Interviewer: The surface this antibody Fv covers is mostly helical, with adjoining loop and strand residues, on the polar-differentiation response regulator DivK from Rubripirellula.

The target is: MNLLLIDDNSDKFTPQFDSPDFSTVPESAIATLIALDECEEQQLHTHGAHRLAEYPVDRPWVLCIDDDAEFLHGLKLKLQQRGYDVVRAHEGEEGYKFAFKFNPVMILLDLHMPHTTGEEVLAQLRQHPDTSRIPVVIMTGLNEHGLELRMHSLGAHQVFRKPVPLDALADAVDHYLNNA

The starting Fv, numbered sequentially along each chain, is: VH: DVQLQESGPSLVKPSQTLSLTCSVTGDSIKNKLWSWIRKFPGNRLEYMGYVVDGGSGGYNPSLKSRISITRDTSKNQYYLDLNSVTTEDTATYYCANGPLDYWGQGTLVTVSA VL: DIVLTQSPATLSVTPGNSVSLSCRASQSIRSYLHWYQQKSHESPRLLIKFASTLESGIPSRFSGSGSGTDFTLSINSVETEDFGMYFCQQPNDNWLTFGGGTKLEIK

Backbone model:
Amino acid sequence: MNLLLIDDNSDKFTPQFDSPDFSTVPESAIATLIALDECEEQQLHTHGAHRLAEYPVDRPWVLCIDDDAEFLHGLKLKLQQRGYDVVRAHEGEEGYKFAFKFNPVMILLDLHMPHTTGEEVLAQLRQHPDTSRIPVVIMTGLNEHGLELRMHSLGAHQVFRKPVPLDALADAVDHYLNNA
Amino acid sequence: DVQLQESGPSLVKPSQTLSLTCSVTGDSIKNKLWSWIRKFPGNRLEYMGYVVDGGSGGYNPSLKSRISITRDTSKNQYYLDLNSVTTEDTATYYCANGPLDYWGQGTLVTVSA
Amino acid sequence: DIVLTQSPATLSVTPGNSVSLSCRASQSIRSYLHWYQQKSHESPRLLIKFASTLESGIPSRFSGSGSGTDFTLSINSVETEDFGMYFCQQPNDNWLTFGGGTKLEIK
């Protein structure tokens, strides 16, 4: 997703991710990102314009990275029921940029995605001091030998095999954040 | 600050079971992967195996029939049992986390009659 | 299993000089190679992760390079505290393996 917070009067742009300058957007850039995520899923049938202005963030927020939009929709609803704000990324590069820029309290990460795999995202997160400590939980449909050891060795906190109950994922989020 | 500390006997006789404990402080062992590694005389390092959530784990094929790694989340400890030891099992034994960025101090175990 | 071959086995250096240590993998491991230092009577200490990423708190005189099968740890202007054993380690295959080590000693 290309996060665009530029004035809507600029109607001649065909925006890409390479254009947004988060330093020139509202002071609570994470609140704006959360509001945009809400607009994409819950506000598409109404209007979310007032939510783009300012959205107080008084809850921890979780980043969910998976190319399966239907799964992410259900996961977001479950996590919101548990009291978390949620931002979704549908590609690995987008997910890494969200984590780097906005520093979620936790990441739920799918391994099998086009272009940038979840393994590559995990490796990138661990290589930067700003993201190297963020808890990462892996969700995967892959069943290859040694996968669990490899993911933990690369810095994952837990590995779930799909299909995984949404409650199990939410319980994992509760566990890592309540044991901090 | 995660800290790991090995404890157990420093001397074990051949054919006995070597049993070591790793005590973890500063973090819960629940839902994470925890490792045992050993260093032989001559400085060769060997990854022995691990335990994960639910008590499952994996073992180095060279040790498969002799090794067991278990945990007790209520004590925040995990354990190494190595059966039927020989003098070739003399080594310094380390506990460590999954990424191997936190290690215990190590404990020398000598296998000798 | 992936075999990591370190060379030389021993490297003698006068403090202030620079050195390079080699680690070769038996097959490509991309950049998934870590470097550890172990001084006498201490546990291993992570220096470099993912071939070139310096671990927090490690002096900038340490650096790593390489990808695929050939990897190098470099120490610019060796200090007396740098003497000890150096190990490479790969987390990429079905099992974790270490190189045989290089002993860095005073000349």

How do they meet?

Designer: Every structure and binding outcome here is inferred by computation, not measured. Heavy Leu33, Tyr47 and Tyr50 and light Trp95 and Leu96 surround target Leu149. Light CDR1 and CDR2 cover target Glu119, Ala123, Gln127 and Leu154, while heavy CDR1 reaches target Gln158, His175 and Tyr176.

Interviewer: Call the running best the parent. What comes of heavy L33Q with light Y32N?

Designer: The pair is predicted to bind far worse, with no reliable placement. In the parent's CDR1 loops, heavy Leu33 rests against target Leu149 and His152, and light Tyr32 hydrogen-bonds to target Glu119 while touching Ala123 and Leu154. Amides probably cover these nonpolar surfaces poorly, though either edit could be responsible.

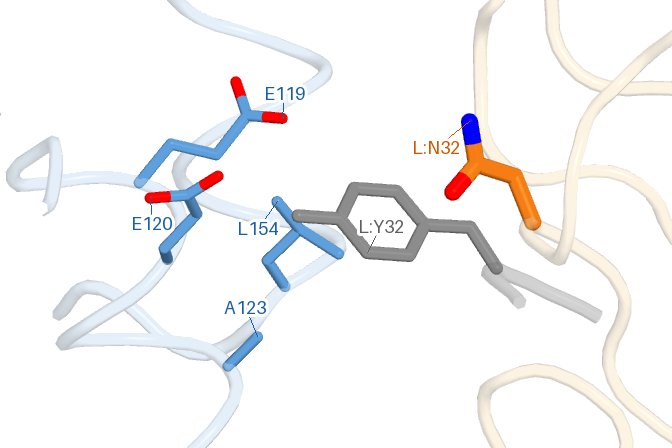
Light Y32N overlaid on the parent's pose, with the old side chain gray, the new orange, and target Glu119, Glu120, Ala123 and Leu154 blue. Only one of the repeated predictions is pictured each time, with dashes for its possible hydrogen bonds; the description keeps to bonds found in a majority of the models.

Interviewer: And N92D with L96D, in light CDR3?

Designer: They underperform badly in silico, leaving the pose uncertain. Light Asn92 only grazes target Arg150, but light Leu96 lies against target Leu149 and Ser153. Burying a carboxylate there is the likelier problem.

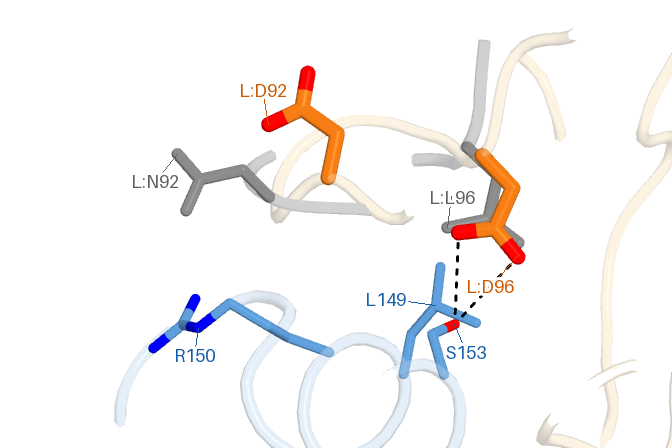
Light L96D and N92D near target Leu149, Arg150 and Ser153.

Interviewer: What about heavy D53Y, in CDR2?

Designer: Predicted binding is about the same, so the parent stays. The aspartate skims target Gln158, and the tyrosine finds no steady partner. Light Pro91 gains contact with target Leu154, without evident benefit.

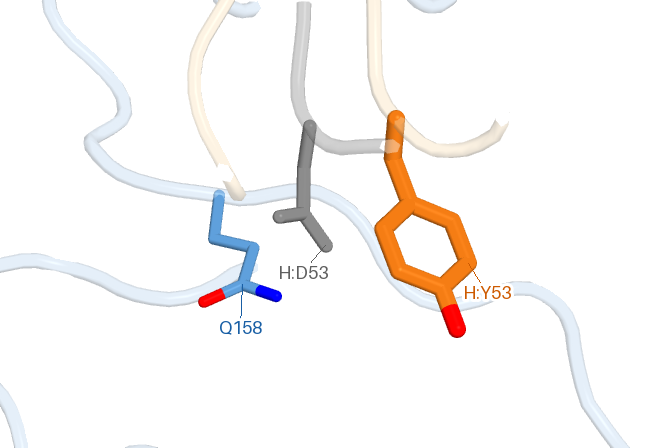
Heavy D53Y near target Gln158.

Interviewer: How does light T53L, in CDR2, fare?

Designer: It is a poorer predicted binder. Leucine still touches target Gln127 but cannot make threonine's hydrogen bond to it. Hydrogen bonds from light Tyr32 to target Glu119 and light Lys49 to the target Arg126 backbone also vanish. A new one between light Asn94 and target Arg150 apparently cannot compensate.

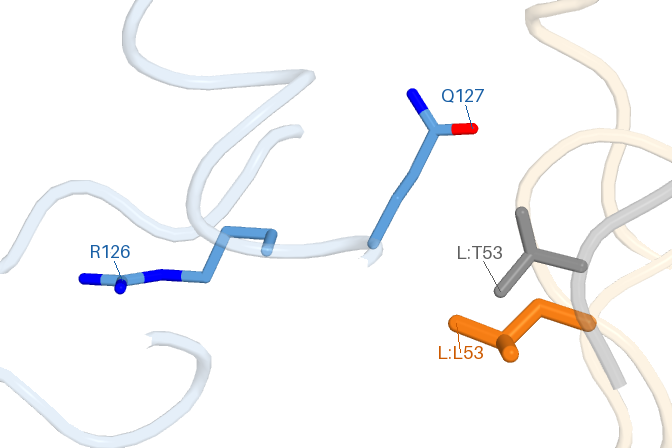
Light T53L with target Arg126 and Gln127.

Interviewer: What does heavy P99K do in CDR3?

Designer: It ties with the parent in silico and is not kept. Proline brushes target His152, Ser153 and Gly155, whereas lysine settles against Gly155. Contacts appear elsewhere too, including a hydrogen bond from light His34 to the target Ser153 backbone, so the contacts do not explain the tie.

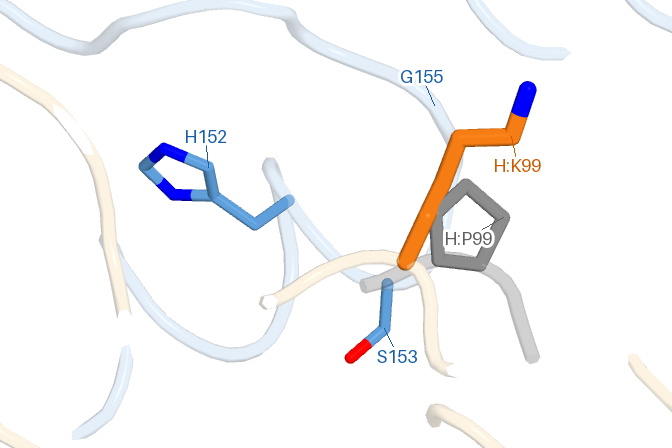
Heavy P99K beside target His152, Ser153 and Gly155.

Interviewer: This round pairs heavy Y50K with light F50L. What happens?

Designer: The variant is a far poorer predicted binder, without a dependable pose. Two CDR2 rings go: heavy Tyr50 from target Leu149, and light Phe50 from target Ala123, Gln127 and Leu154. A charged lysine and a smaller leucine plausibly cannot replace those broad faces, but their effects are not separated.

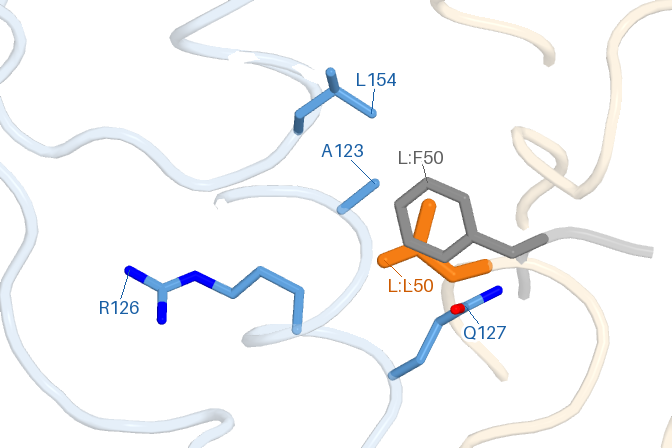
Light F50L with target Ala123, Arg126, Gln127 and Leu154.

Interviewer: And light T53S with light N92H?

Designer: Together they outperform the parent in silico and carry forward. Light Ser53 stays against target Gln127 and now hydrogen-bonds to its backbone. Light His92, like the asparagine, hardly reaches target Arg150. Elsewhere, light Pro91 meets target Leu154 and light Asn94 hydrogen-bonds to target Arg150. The smaller hydroxyl side chain may fit more easily, but neither edit earns sole credit.

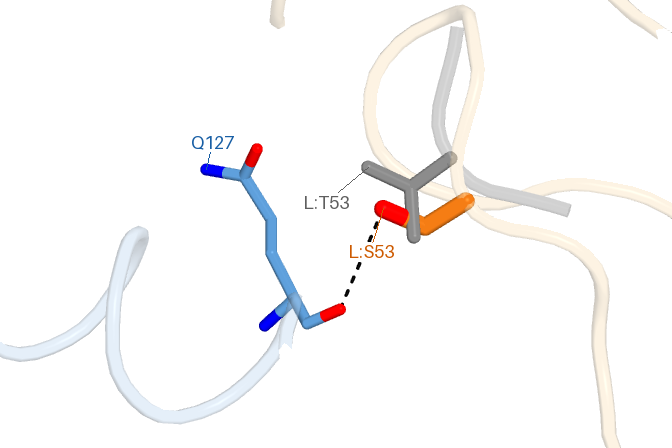
Light T53S beside target Gln127.

Interviewer: What about light F50L with light L96R?

Designer: This combination is predicted to bind far worse, and no convincing complex emerges. It removes the ring lying across target Ala123, Arg126, Gln127 and Leu154, and puts a charge beside target Leu149 and Ser153. Both charges at light 96 now accompany large losses, suggesting a nonpolar preference, although neither appears alone.

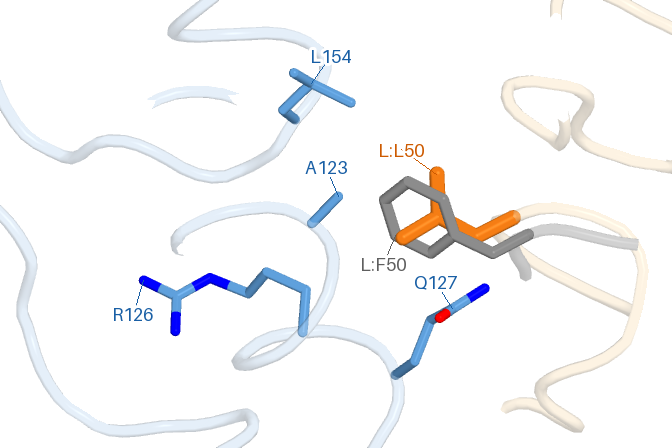
Light F50L among target Ala123, Arg126, Gln127 and Leu154.

Interviewer: What follows from light S53G?

Designer: It underperforms in silico. Glycine loses the hydrogen bond to the target Gln127 backbone and most of the packing. With leucine also poorer here, a small side chain bearing a hydroxyl seems the best match.

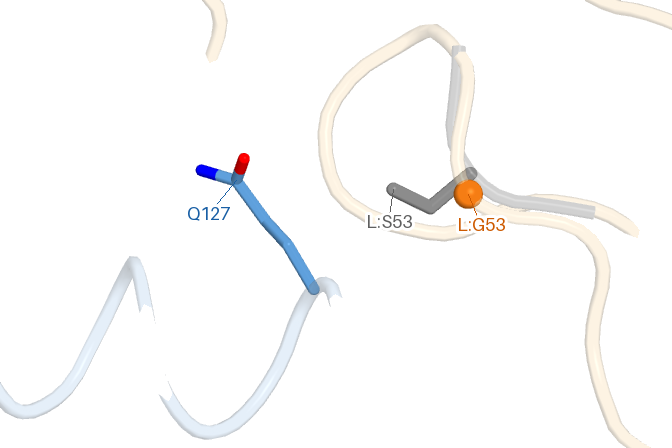
Light S53G beside target Gln127.

Interviewer: And heavy P99S?

Designer: The prediction hardly moves, and proline stays. Serine makes the same glancing contacts with target His152, Ser153 and Gly155, while light Tyr32 loses its packing against target Glu119. Since lysine is also neutral, this side chain probably contributes little.

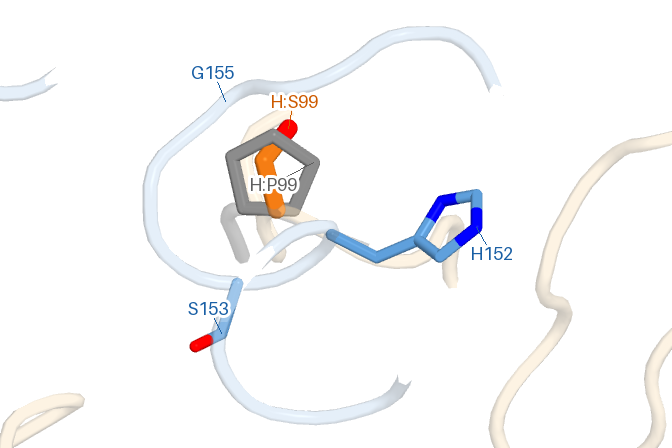
Heavy P99S near target His152, Ser153 and Gly155.

Interviewer: How does heavy N31Y, in CDR1, fare?

Designer: It is predicted to bind better and becomes the parent. In the outgoing parent, heavy Asn31 touches and hydrogen-bonds to target Gln158. Tyrosine gives up that bond but spans target Gln158 and His175, and neighbouring heavy Lys32 now meets target His157. The broader packing seems to outweigh the lost bond.

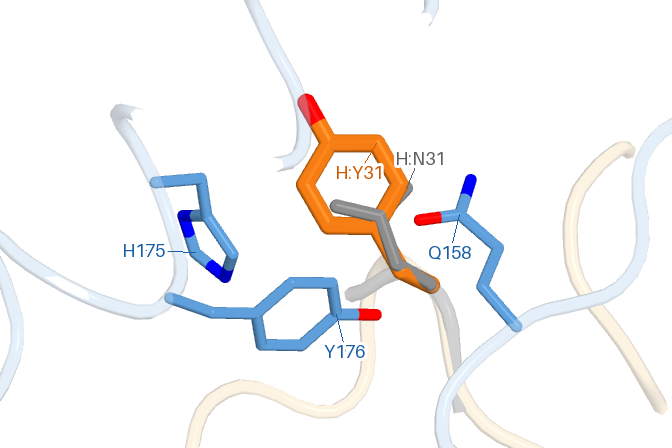
Heavy N31Y with target Gln158, His175 and Tyr176.

Interviewer: What does light S31N do in CDR1?

Designer: It comes out about level in silico and is not retained. Serine has no stable contact, while asparagine hydrogen-bonds to target Gln127. That bond may merely replace one with water.

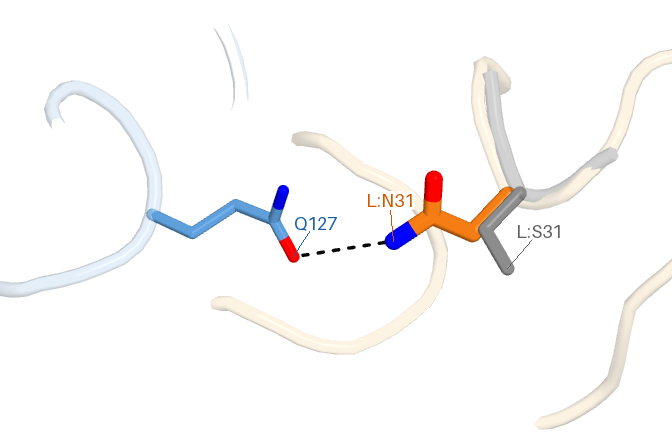
Light S31N near target Gln127.

Interviewer: And H92W with W95V, in light CDR3?

Designer: They make a poorer predicted binder. Light Trp92 only brushes target Arg150, as histidine does, while light Val95 loses tryptophan's contact with target Leu149. Light Arg30 shifts its salt bridge from target Glu119 to Glu120, and light Tyr32 loses its hydrogen bond to target Glu119. Valine may be too short, though the edits cannot be disentangled.

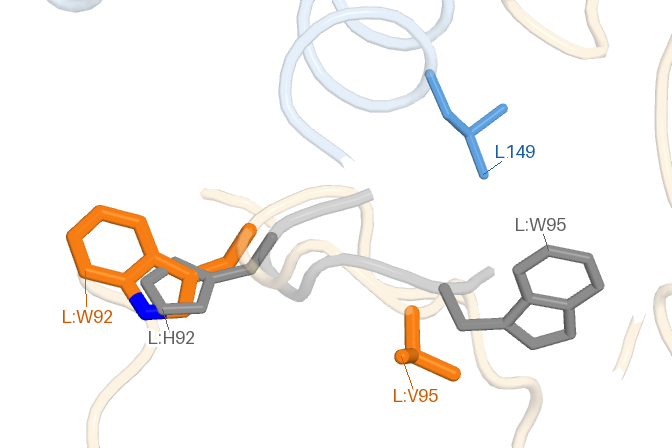
Light H92W and W95V with target Leu149.

Interviewer: This round combines heavy K32G, heavy D53Y and light S31N. What happens?

Designer: The trio outperforms the parent in silico and is kept. Heavy Gly32 trades lysine's contact with target His157 for a hydrogen bond from its own backbone to target Gln158. Heavy Tyr53 lies against target Gln158 and Phe160, where aspartate only grazes the former, and light Asn31 again bonds to target Gln127.

Heavy Asp27 also gains a hydrogen bond to target His175, and heavy Tyr31 reaches target Ala172 and Tyr176, while some contacts with target Gly146, Glu148 and Arg150 go. Heavy D53Y and light S31N are each neutral alone, the former in an earlier parent, so glycine may let the heavy loops resettle, but no variant isolates it.

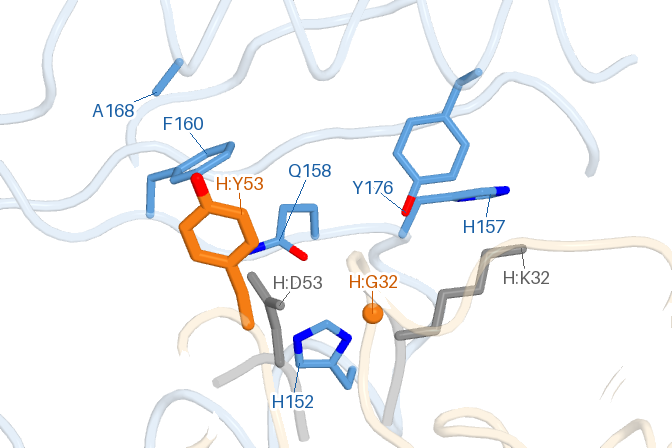
Heavy K32G and D53Y with target His152, His157, Gln158, Phe160, Ala168 and Tyr176.

Interviewer: Which design is best overall?

Designer: That one, predicted to bind far better than the start. It carries heavy N31Y, K32G and D53Y, and light S31N, T53S and N92H.

Its sequence is: VH: DVQLQESGPSLVKPSQTLSLTCSVTGDSIKYGLWSWIRKFPGNRLEYMGYVVYGGSGGYNPSLKSRISITRDTSKNQYYLDLNSVTTEDTATYYCANGPLDYWGQGTLVTVSA VL: DIVLTQSPATLSVTPGNSVSLSCRASQSIRNYLHWYQQKSHESPRLLIKFASSLESGIPSRFSGSGSGTDFTLSINSVETEDFGMYFCQQPHDNWLTFGGGTKLEIK

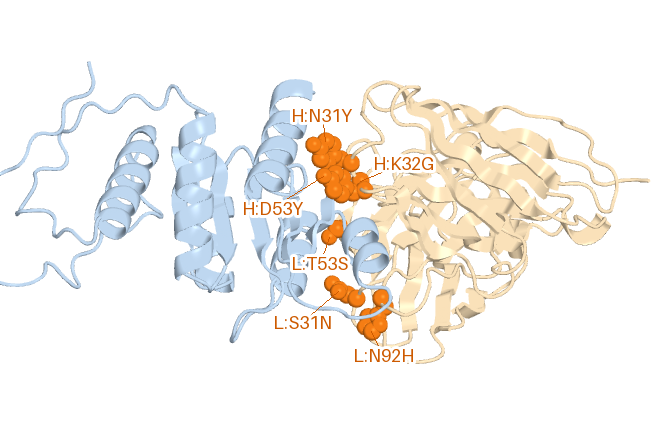
The final complex, with the target pale blue, the binder pale orange and side chains differing from the start as orange spheres.

Interviewer: What does this target want from a binder?

Designer: The predictions favor a nonpolar centre: heavy Leu33, Tyr47 and Tyr50 and light Trp95 and Leu96 around target Leu149, with the rings of light Tyr32 and Phe50 on target Leu154. Beside it, they favor light Arg30 and Tyr32 pairing with target Glu119, and a small hydroxyl side chain at light 53 for target Gln127. Around target Gln158, they favor tyrosine at heavy 31, plus heavy Gly32 and Tyr53 taken together with light Asn31 across the interface.

They argue against losing the hydroxyl at light 53 and, on the evidence of paired edits, against shrinking the central rings or placing charged or polar side chains against target Leu149.